The target is a KaiC-like domain-containing protein from Archaea.

Target sequence: MSLRMSRSDDMASGIPAVDSAVHLAVESGCGGTTFALQQARMVLEGDGRVVWVCFQQPDPDRFSQLFGVLPPATLARFHRLVAGELMSQGIDSARELADSMSSIQLIVVDDWTPVTGHVSAMTLASVAALAGSDFADRGGILLVSAAYSDASGKRVGGGLKARGENRLSEFGFSTWWLQTDESGVGRRRVRVGEEEIALRLETEGFEKS

Starting minibinder sequence: MRTKEEIIKRLINYLKNRGGVPEEELEELSLSALIELLLFTGMTPEQVKKFVEEGIDPEEYAKKYIKQ

In silico complex, binder last:
């Protein structure tokens, strides 16, 4: 207990906490999975449970860097499903579990849609059901995907778009943007609504600059 | 062949021994939620089906044949 921190106390790094429906659109190389693991770590350290659905496992080195210091009992509250091509089913499973287990405070869906091609209609339906679930009224939902260029190339908002952004907005998601920052190597920015927060990428995750 | 109650008991016994979720919380879960939780232990859908229908624990099976 002496090493435990609440979610509000865990804001010492200064990164915004995901406590509602958020779609994180990530410019290539900016650390979307790191940001998501850090969100999960904040919940775990606050005695919550995390449900993590992903297309592929996070980088083992990055996982170890962020989670390796956590006690086994804390790590046991991290529930991971590598869904791969069964992403729609994985999201449905996460929703069912979170609706049944009040201790779950965050659902992460990492790489929720393919890098190329259209977003699957089945996956969008599962995301809509998750956004409309009882869990959505009380917990955080974090979808992570790569930002992309329109078919015509560079566009507004730094020339990048978020996959499924219009549909996700209809479902109640806010889009956050994780992008490079011109101030230097390892520097990033996360845009939350009208606010931009400068970040520094460290071994143990992002810190507000 | 197995009753819903027998399946639930098997799921709870398996899950409580793996840690992570206290038995009292497992006892509040529906059968469907318990089955979903098996997927999050790393079982494939096929392994979940075999465990639910036949009681085949993939880790016990693997220990018997792979470590020899």
């Amino acid at each position: 207990m002496s090493l435990r921190m609440s979610r509000s106390d865990d804001m010492a790094s200064g990164i915004p906490a995901v406590d509602s429906a958020v779609h994180l659109a990530v410019e290539s190389g900016c650390g979307g999975t790191t940001f998501a693991l850090q969100q999960a770590r904040m919940v775990l350290e606050g005695d919550g449970r995390v449900v993590w659905v992903c297309f592929q496992q996070p980088d083992p080195d990055r996982f170890s860097q962020l989670f390796g210091v956590l006690p086994p009992a804390t790590l046991a509250r991290f529930h991971r499903l590598v869904a791969g091509e069964l992403m729609s089913q994985g999201i449905d499973s996460a929703r069912e579990l979170a609706d049944s287990m009040s201790s779950i405070q965050l659902i992460v869906v990492d790489d929720w849609t393919p890098v190329t091609g259209h977003v699957s209609a089945m996956t969008l339906a599962s995301v809509a059901a998750l956004a409309g679930s009882d869990f959505a009224d009380r917990g955080g939902i974090l979808l992570v995907s790569a930002a992309y260029s329109d078919a015509s190339g560079k566009r507004v908002g730094g020339g990048l778009k978020a996959r499924g952004e219009n549909r996700l907005s209809e479902f109640g998601f806010s889009t956050w943007w994780l992008q490079t920052d011109e101030s230097g190597v390892g520097r990033r920015r996360v845009r939350v609504g009208e606010e931009e927060i400068a970040l520094r990428l460290e071994t143990e995750g992002f810190e507000k600059s | 062949m197995r009753t819903k109650e027998e399946i639930i008991k098997r799921l709870i016994n398996y899950l409580k021994n793996r840690g992570g979720v206290p038995e009292e919380e497992l006892e509040e879960l529906s059968l469907s939620a318990l089955i979903e939780l098996l997927l999050f232990t790393g079982m494939t859908p096929e392994q979940v089906k075999k465990f639910v229908e036949e009681g085949i624990d993939p880790e016990e099976y693997a220990k018997k044949y792979i470590k020899q």

All structures here were computed, and every verdict on binding is a prediction from a modelled interface rather than a measurement.

The first candidate carried Val21Gln, in a binder loop where the valine rested against the target's Met101. The binder's predicted hold on the target loosened sharply, and no reliable bound arrangement emerged. A polar amide was probably a poor partner for the greasy methionine. The starting sequence remained the best design so far.

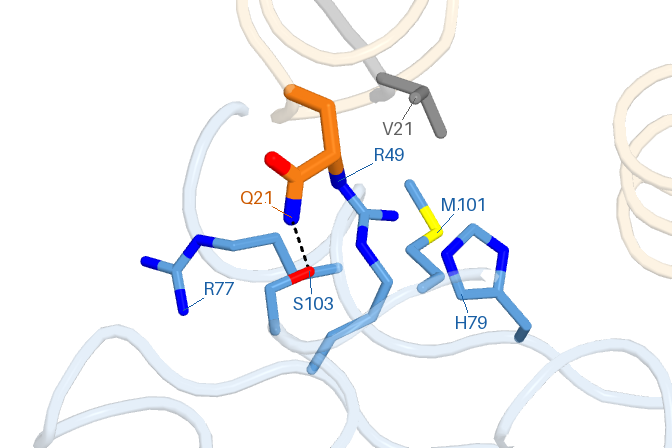
Val21Gln near target Arg49, Met101 and Ser103, with the old side chain in gray, the new one in orange and target residues in blue. Dashes in these pictures mark polar contacts in a single prediction; the text goes by what most predictions agree on, which may be fewer bonds.

Next came Glu36Phe + Phe40Asp, in the binder's third helix. Glu36 had hydrogen-bonded to target Ser93 and touched Glu96. Phe40 had occupied a largely hydrophobic pocket between the target's strands (Val51, Val53, His79, Arg80, Leu81) and a helix (Ser93, Ala94, Leu97). The pair seemed to hurt predicted binding and was dropped. The binder shifted, letting Phe36 take over much of the pocket while Asp40 hydrogen-bonded to target His79 and the Arg80 backbone. This suggested that the pocket favored an aromatic ring, even one supplied from another helical turn.

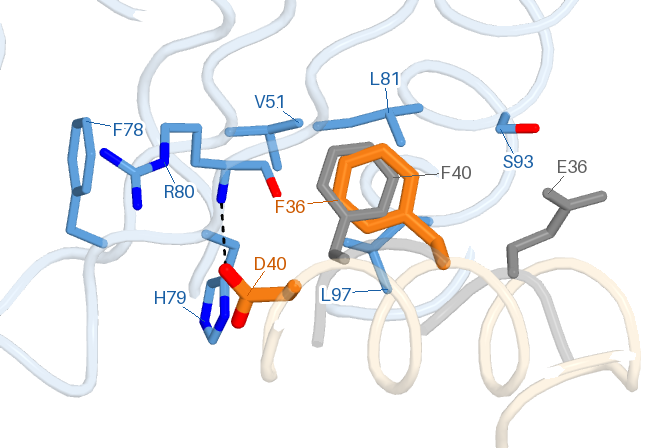
Glu36Phe + Phe40Asp with target Val51, His79, Arg80, Leu81, Ser93 and Leu97.

Glu25Gln altered a second-helix glutamate that formed a salt bridge with target Arg49 and a hydrogen bond with Ser103. It was a predicted loss for binding and was not kept. The model could not place this binder with confidence. Glutamine has nearly the shape of glutamate, so the missing negative charge was the likely cause.

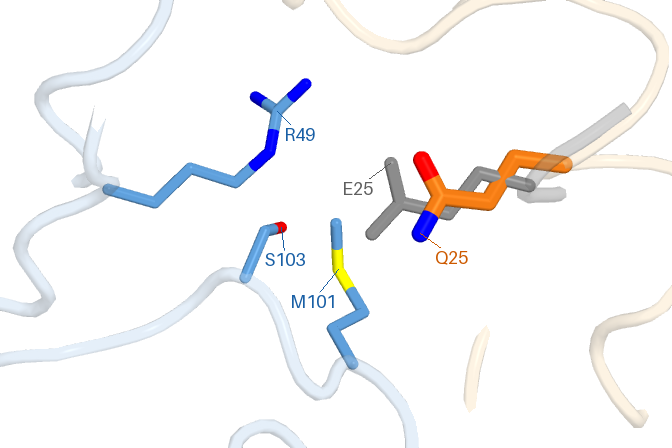
Glu25Gln with target Arg49, Met101 and Ser103.

In Ser32Asn + Ala33Val, the serine had hydrogen-bonded to target Glu96, and the alanine had only grazed Glu96, Leu97 and Ser100. This candidate won on predicted affinity and became the best design so far. Val33 settled against target Ser100, while Asn32 made no consistent contact in this model. The larger valine may have filled a gap beside the target helix, but neither substitution was tested alone.

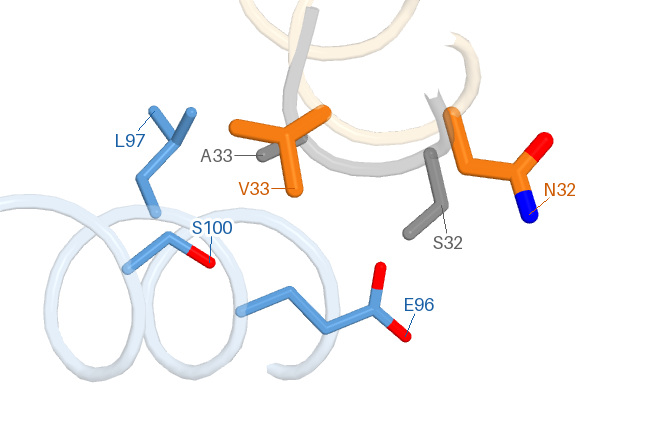
Ser32Asn + Ala33Val with target Glu96, Leu97 and Ser100.

Val33Thr + Phe40His changed both the valine beside target Ser100 and the ring in the pocket. The complex was predicted to form far less readily, and the pair was discarded. No dependable docking was found. Both replacements roughly preserved shape while adding polarity, which hinted that shape alone was insufficient at one or both sites.

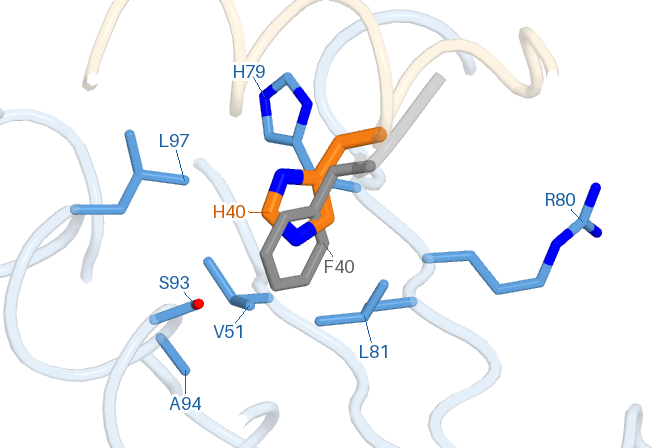
Phe40His with target Val51, His79, Leu81, Ala94 and Leu97.

Arg18Tyr lay in the binder's first helix, where the arginine had no lasting contact with the target. The predicted hold tightened, making this the best design so far. Tyr18 made no regular contact either, so the interface contacts did not explain the gain.

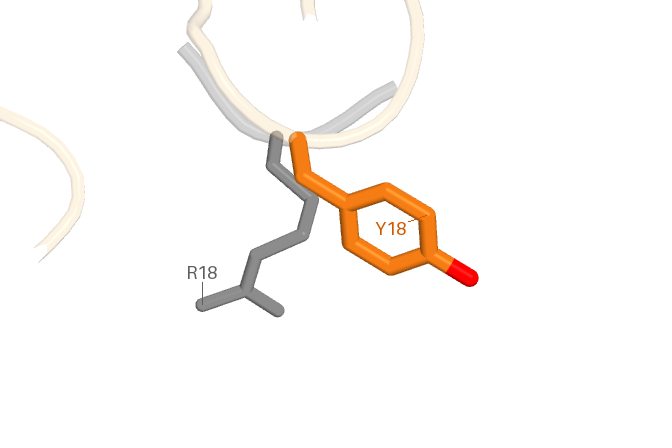
Arg18Tyr, with no target residue close enough to be drawn.

Val33Ser replaced the valine that leaned on target Ser100. It appeared to hurt predicted binding badly, and valine stayed. Ser33 hydrogen-bonded to Ser100, while binder Glu25 gained contact with target Met101 and binder Glu36 with target Leu97. Added contacts thus did not guarantee a better prediction. Nonpolar bulk was probably worth more here than a hydrogen bond that water could equally supply.

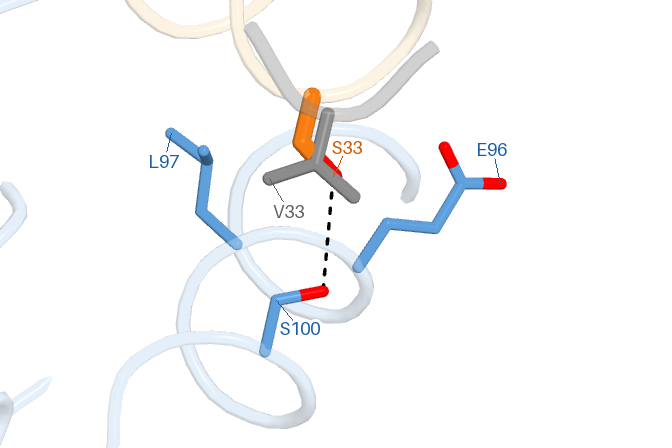
Val33Ser with target Glu96, Leu97 and Ser100.

The next candidate was Glu36Lys + Ile66Lys. Binder Glu36 had hydrogen-bonded to target Ser93 but sat near the similarly charged Glu96, and Ile66, in the fifth helix, had no persistent target contact. The pair was a predicted gain for binding and became the best design so far. Lys36 lay against Ser93 without the hydrogen bond, and Lys66 formed no stable contact. Relief of charge repulsion was a plausible reason, although a contribution from Lys66 could not be excluded.

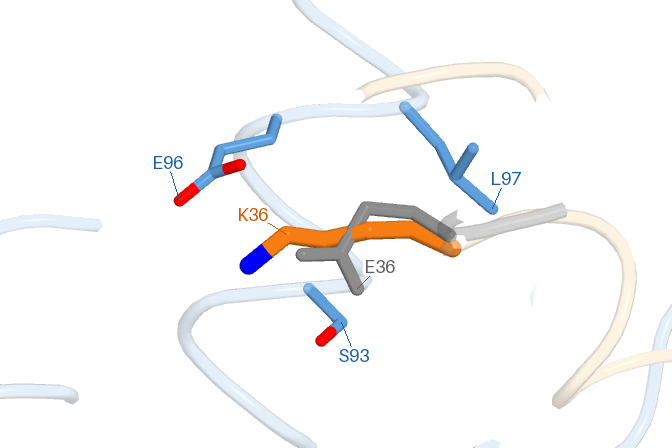
Glu36Lys with target Ser93, Glu96 and Leu97.

Gly20Trp + Val33Gln changed a loop glycine whose backbone hydrogen-bonded to target Arg49, along with the valine at target Ser100. Against the best design so far, it lost heavily on predicted affinity, and its placement was uncertain. Tryptophan may have distorted a loop that relied on glycine's flexibility, or the long, polar glutamine may have fitted poorly at position 33.

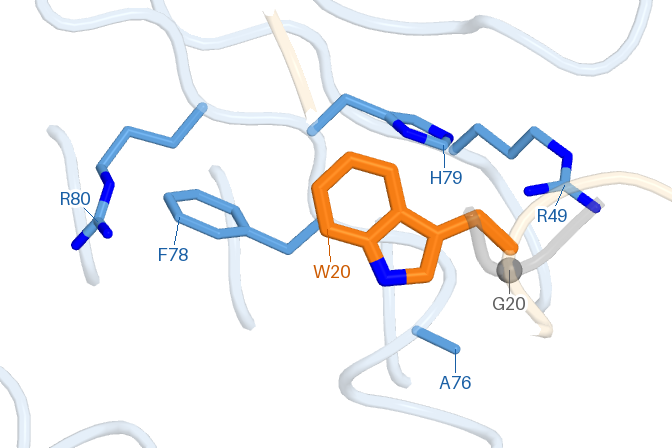
Gly20Trp with target Arg49, Ala76, Phe78, His79 and Arg80.

Lys36Ala + Phe40Ser shortened the side chain touching target Ser93 and the one filling the pocket. The complex was expected to form much less readily, and the candidate was set aside without a credible bound structure. Serine could hardly fill the space left by a phenyl ring, though the loss of lysine may also have mattered.

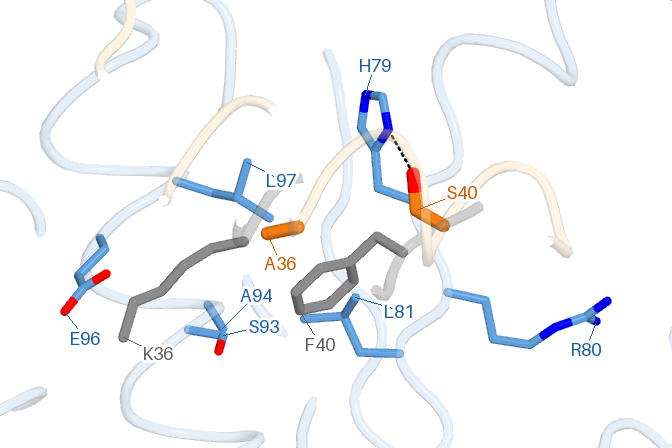
Lys36Ala + Phe40Ser with target His79, Leu81, Ser93, Glu96 and Leu97.

Glu25Pro + Phe40Ala involved the binder's link to target Arg49 and Ser103 as well as its pocket residue. The modelled hold weakened greatly, and neither substitution was retained. No binding position could be trusted. Proline removed the charge and may have disturbed the second helix, while alanine probably left the pocket mostly empty.

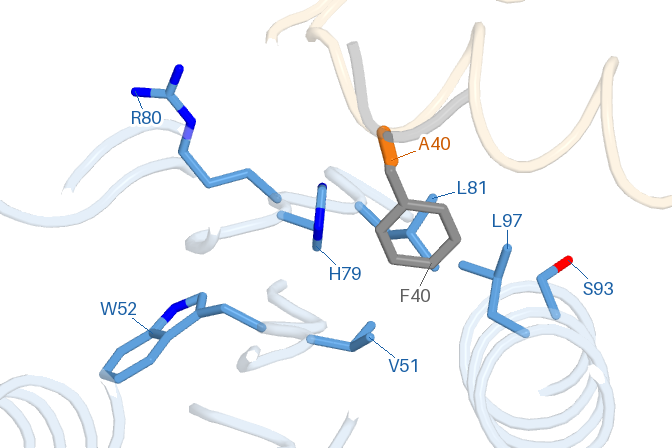
Phe40Ala with target Val51, Trp52, His79, Leu81 and Leu97.

Val33Leu + Phe40Gln returned to the residues at target Ser100 and in the pocket. The combination seemed very harmful to predicted binding and was dropped, with no convincing complex to inspect. Glutamine offered a polar group to mostly nonpolar walls, which could have been enough, so leucine's own effect remained unknown.

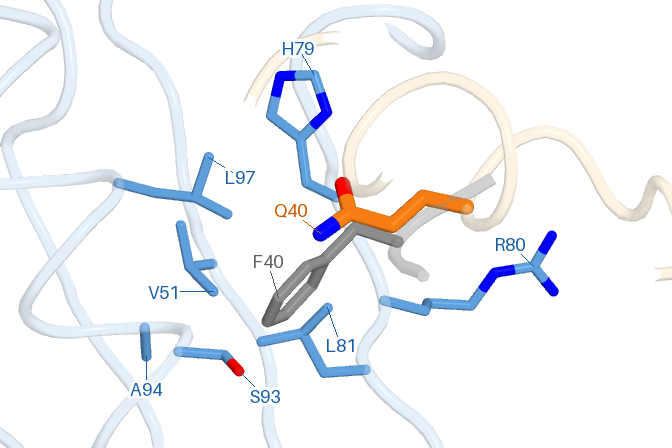
Phe40Gln with target Val51, His79, Leu81, Ala94 and Leu97.

In Val21Leu + Glu25Asn, the valine had touched target Met101, and the glutamate had engaged Arg49 and Ser103. This was a large predicted loss for binding, so both original residues stayed. The model settled on no reliable arrangement. Asparagine, shorter and neutral, could not supply the salt bridge, and leucine may have fitted differently despite being hydrophobic.

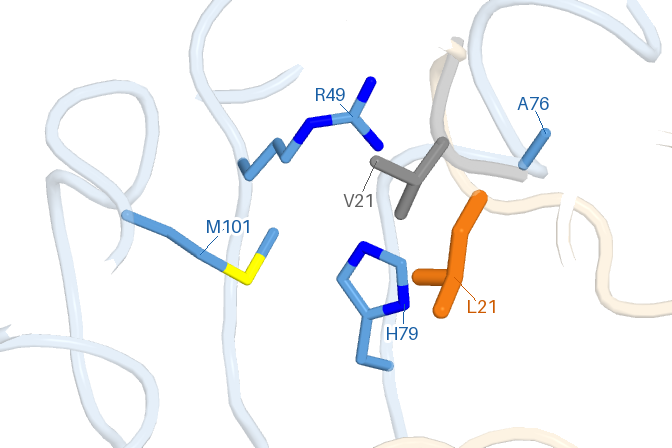
Val21Leu laid onto the earlier design's pose, with target Arg49, Ala76, His79 and Met101.

Leu29Ile + Val33Tyr changed a loop leucine lying against target Ser100 and Met101, together with the valine that shared Ser100. The candidate trailed the best design so far by a wide margin in predicted affinity, and its docking was unresolved. Tyrosine may have been too large for a site that accommodated alanine and valine, although isoleucine's different branching could have contributed.

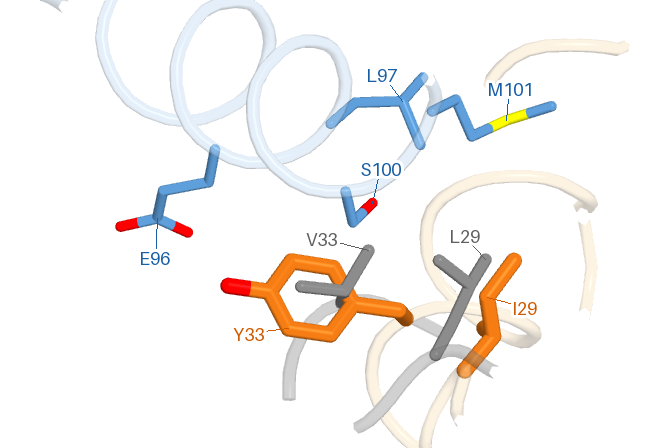
Leu29Ile + Val33Tyr with target Glu96, Leu97, Ser100 and Met101.

Thr41Asn sat just after binder Phe40, where the threonine made no sustained target contact. The complex was predicted to form less readily, and threonine was kept. Asn41 hydrogen-bonded to target His79, and binder Phe40 gained a backbone hydrogen bond to target Arg80. Binder Lys36 and Leu37 also reached target Leu97 and Met101, respectively. However, binder Asn32 lost a hydrogen bond to target Glu96 that was present in the model of the best design so far. The helix may have been drawn toward the target's strands at a cost to its other end.

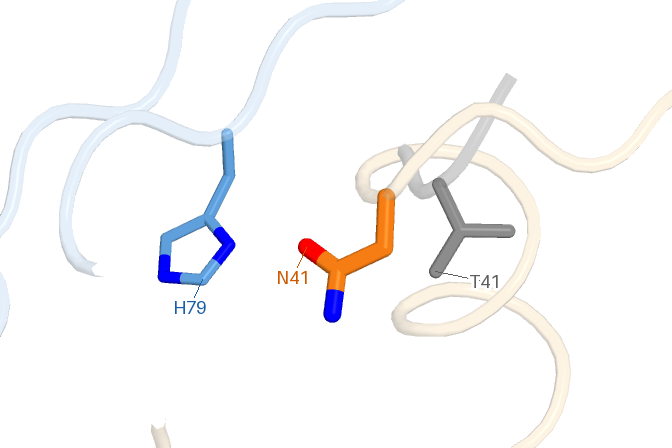
Thr41Asn with target His79.

Glu25Gln was then tried again, now on the best design so far, where the glutamate still engaged target Arg49 and Ser103. The predicted hold loosened, and the substitution was rejected. Gln25 only brushed those two residues, supporting the inference that this site needed a negative charge.

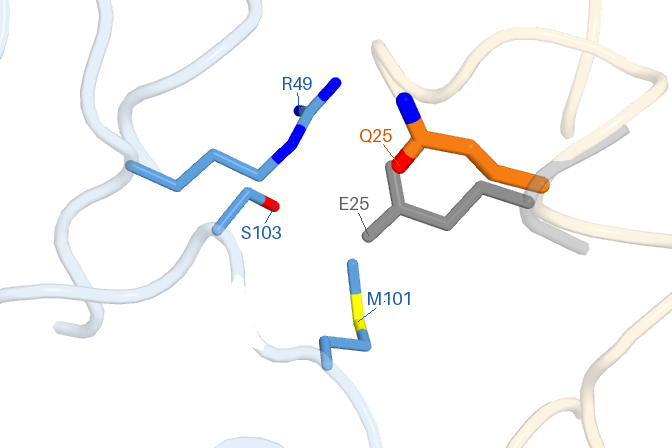
Glu25Gln with target Arg49, Met101 and Ser103.

The best design overall carried Arg18Tyr + Ser32Asn + Ala33Val + Glu36Lys + Ile66Lys. It had a confidently modelled interface and was predicted to bind far better than the starting design.

Final sequence: MRTKEEIIKRLINYLKNYGGVPEEELEELSLNVLIKLLLFTGMTPEQVKKFVEEGIDPEEYAKKYKKQ

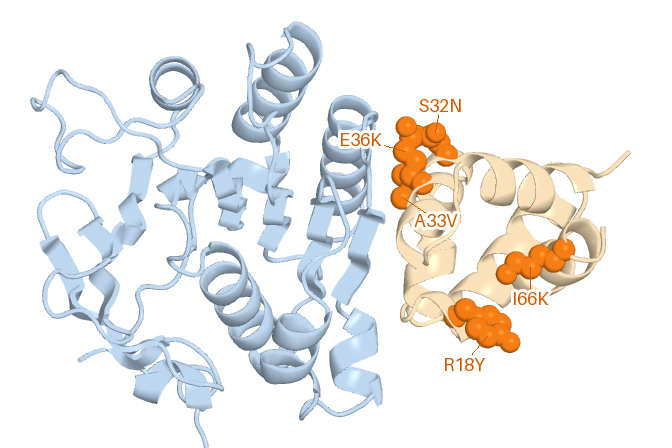
The whole final complex, with the target in pale blue, the binder in pale orange and the side chains that differ from the start as orange spheres.

The predictions favored a binder anchored by a large hydrophobic ring, Phe40, in the target pocket around Val51, Val53, Leu81, Ala94 and Leu97, with binder Leu37 also covering Leu97. Every candidate with a small or polar residue at position 40 fared worse, though each carried another substitution too. The target's Arg49 called for an acidic partner, binder Glu25, which also reached target Ser103, while the backbone of binder Gly20 gave Arg49 a further hydrogen bond. Around target Ser100 and Met101, the models preferred the nonpolar binder residues Val21, Leu29 and Val33. Beside target Glu96, the best design placed a hydrogen-bonding Asn32 and a lysine instead of an acid at position 36.

The predictions argued against emptying the pocket, neutralizing binder position 25, or making positions 21 and 33 polar. They also gave no reward for the new hydrogen bonds from Ser33 or Asn41, so an added bond was worth judging only by its effect on the whole interface.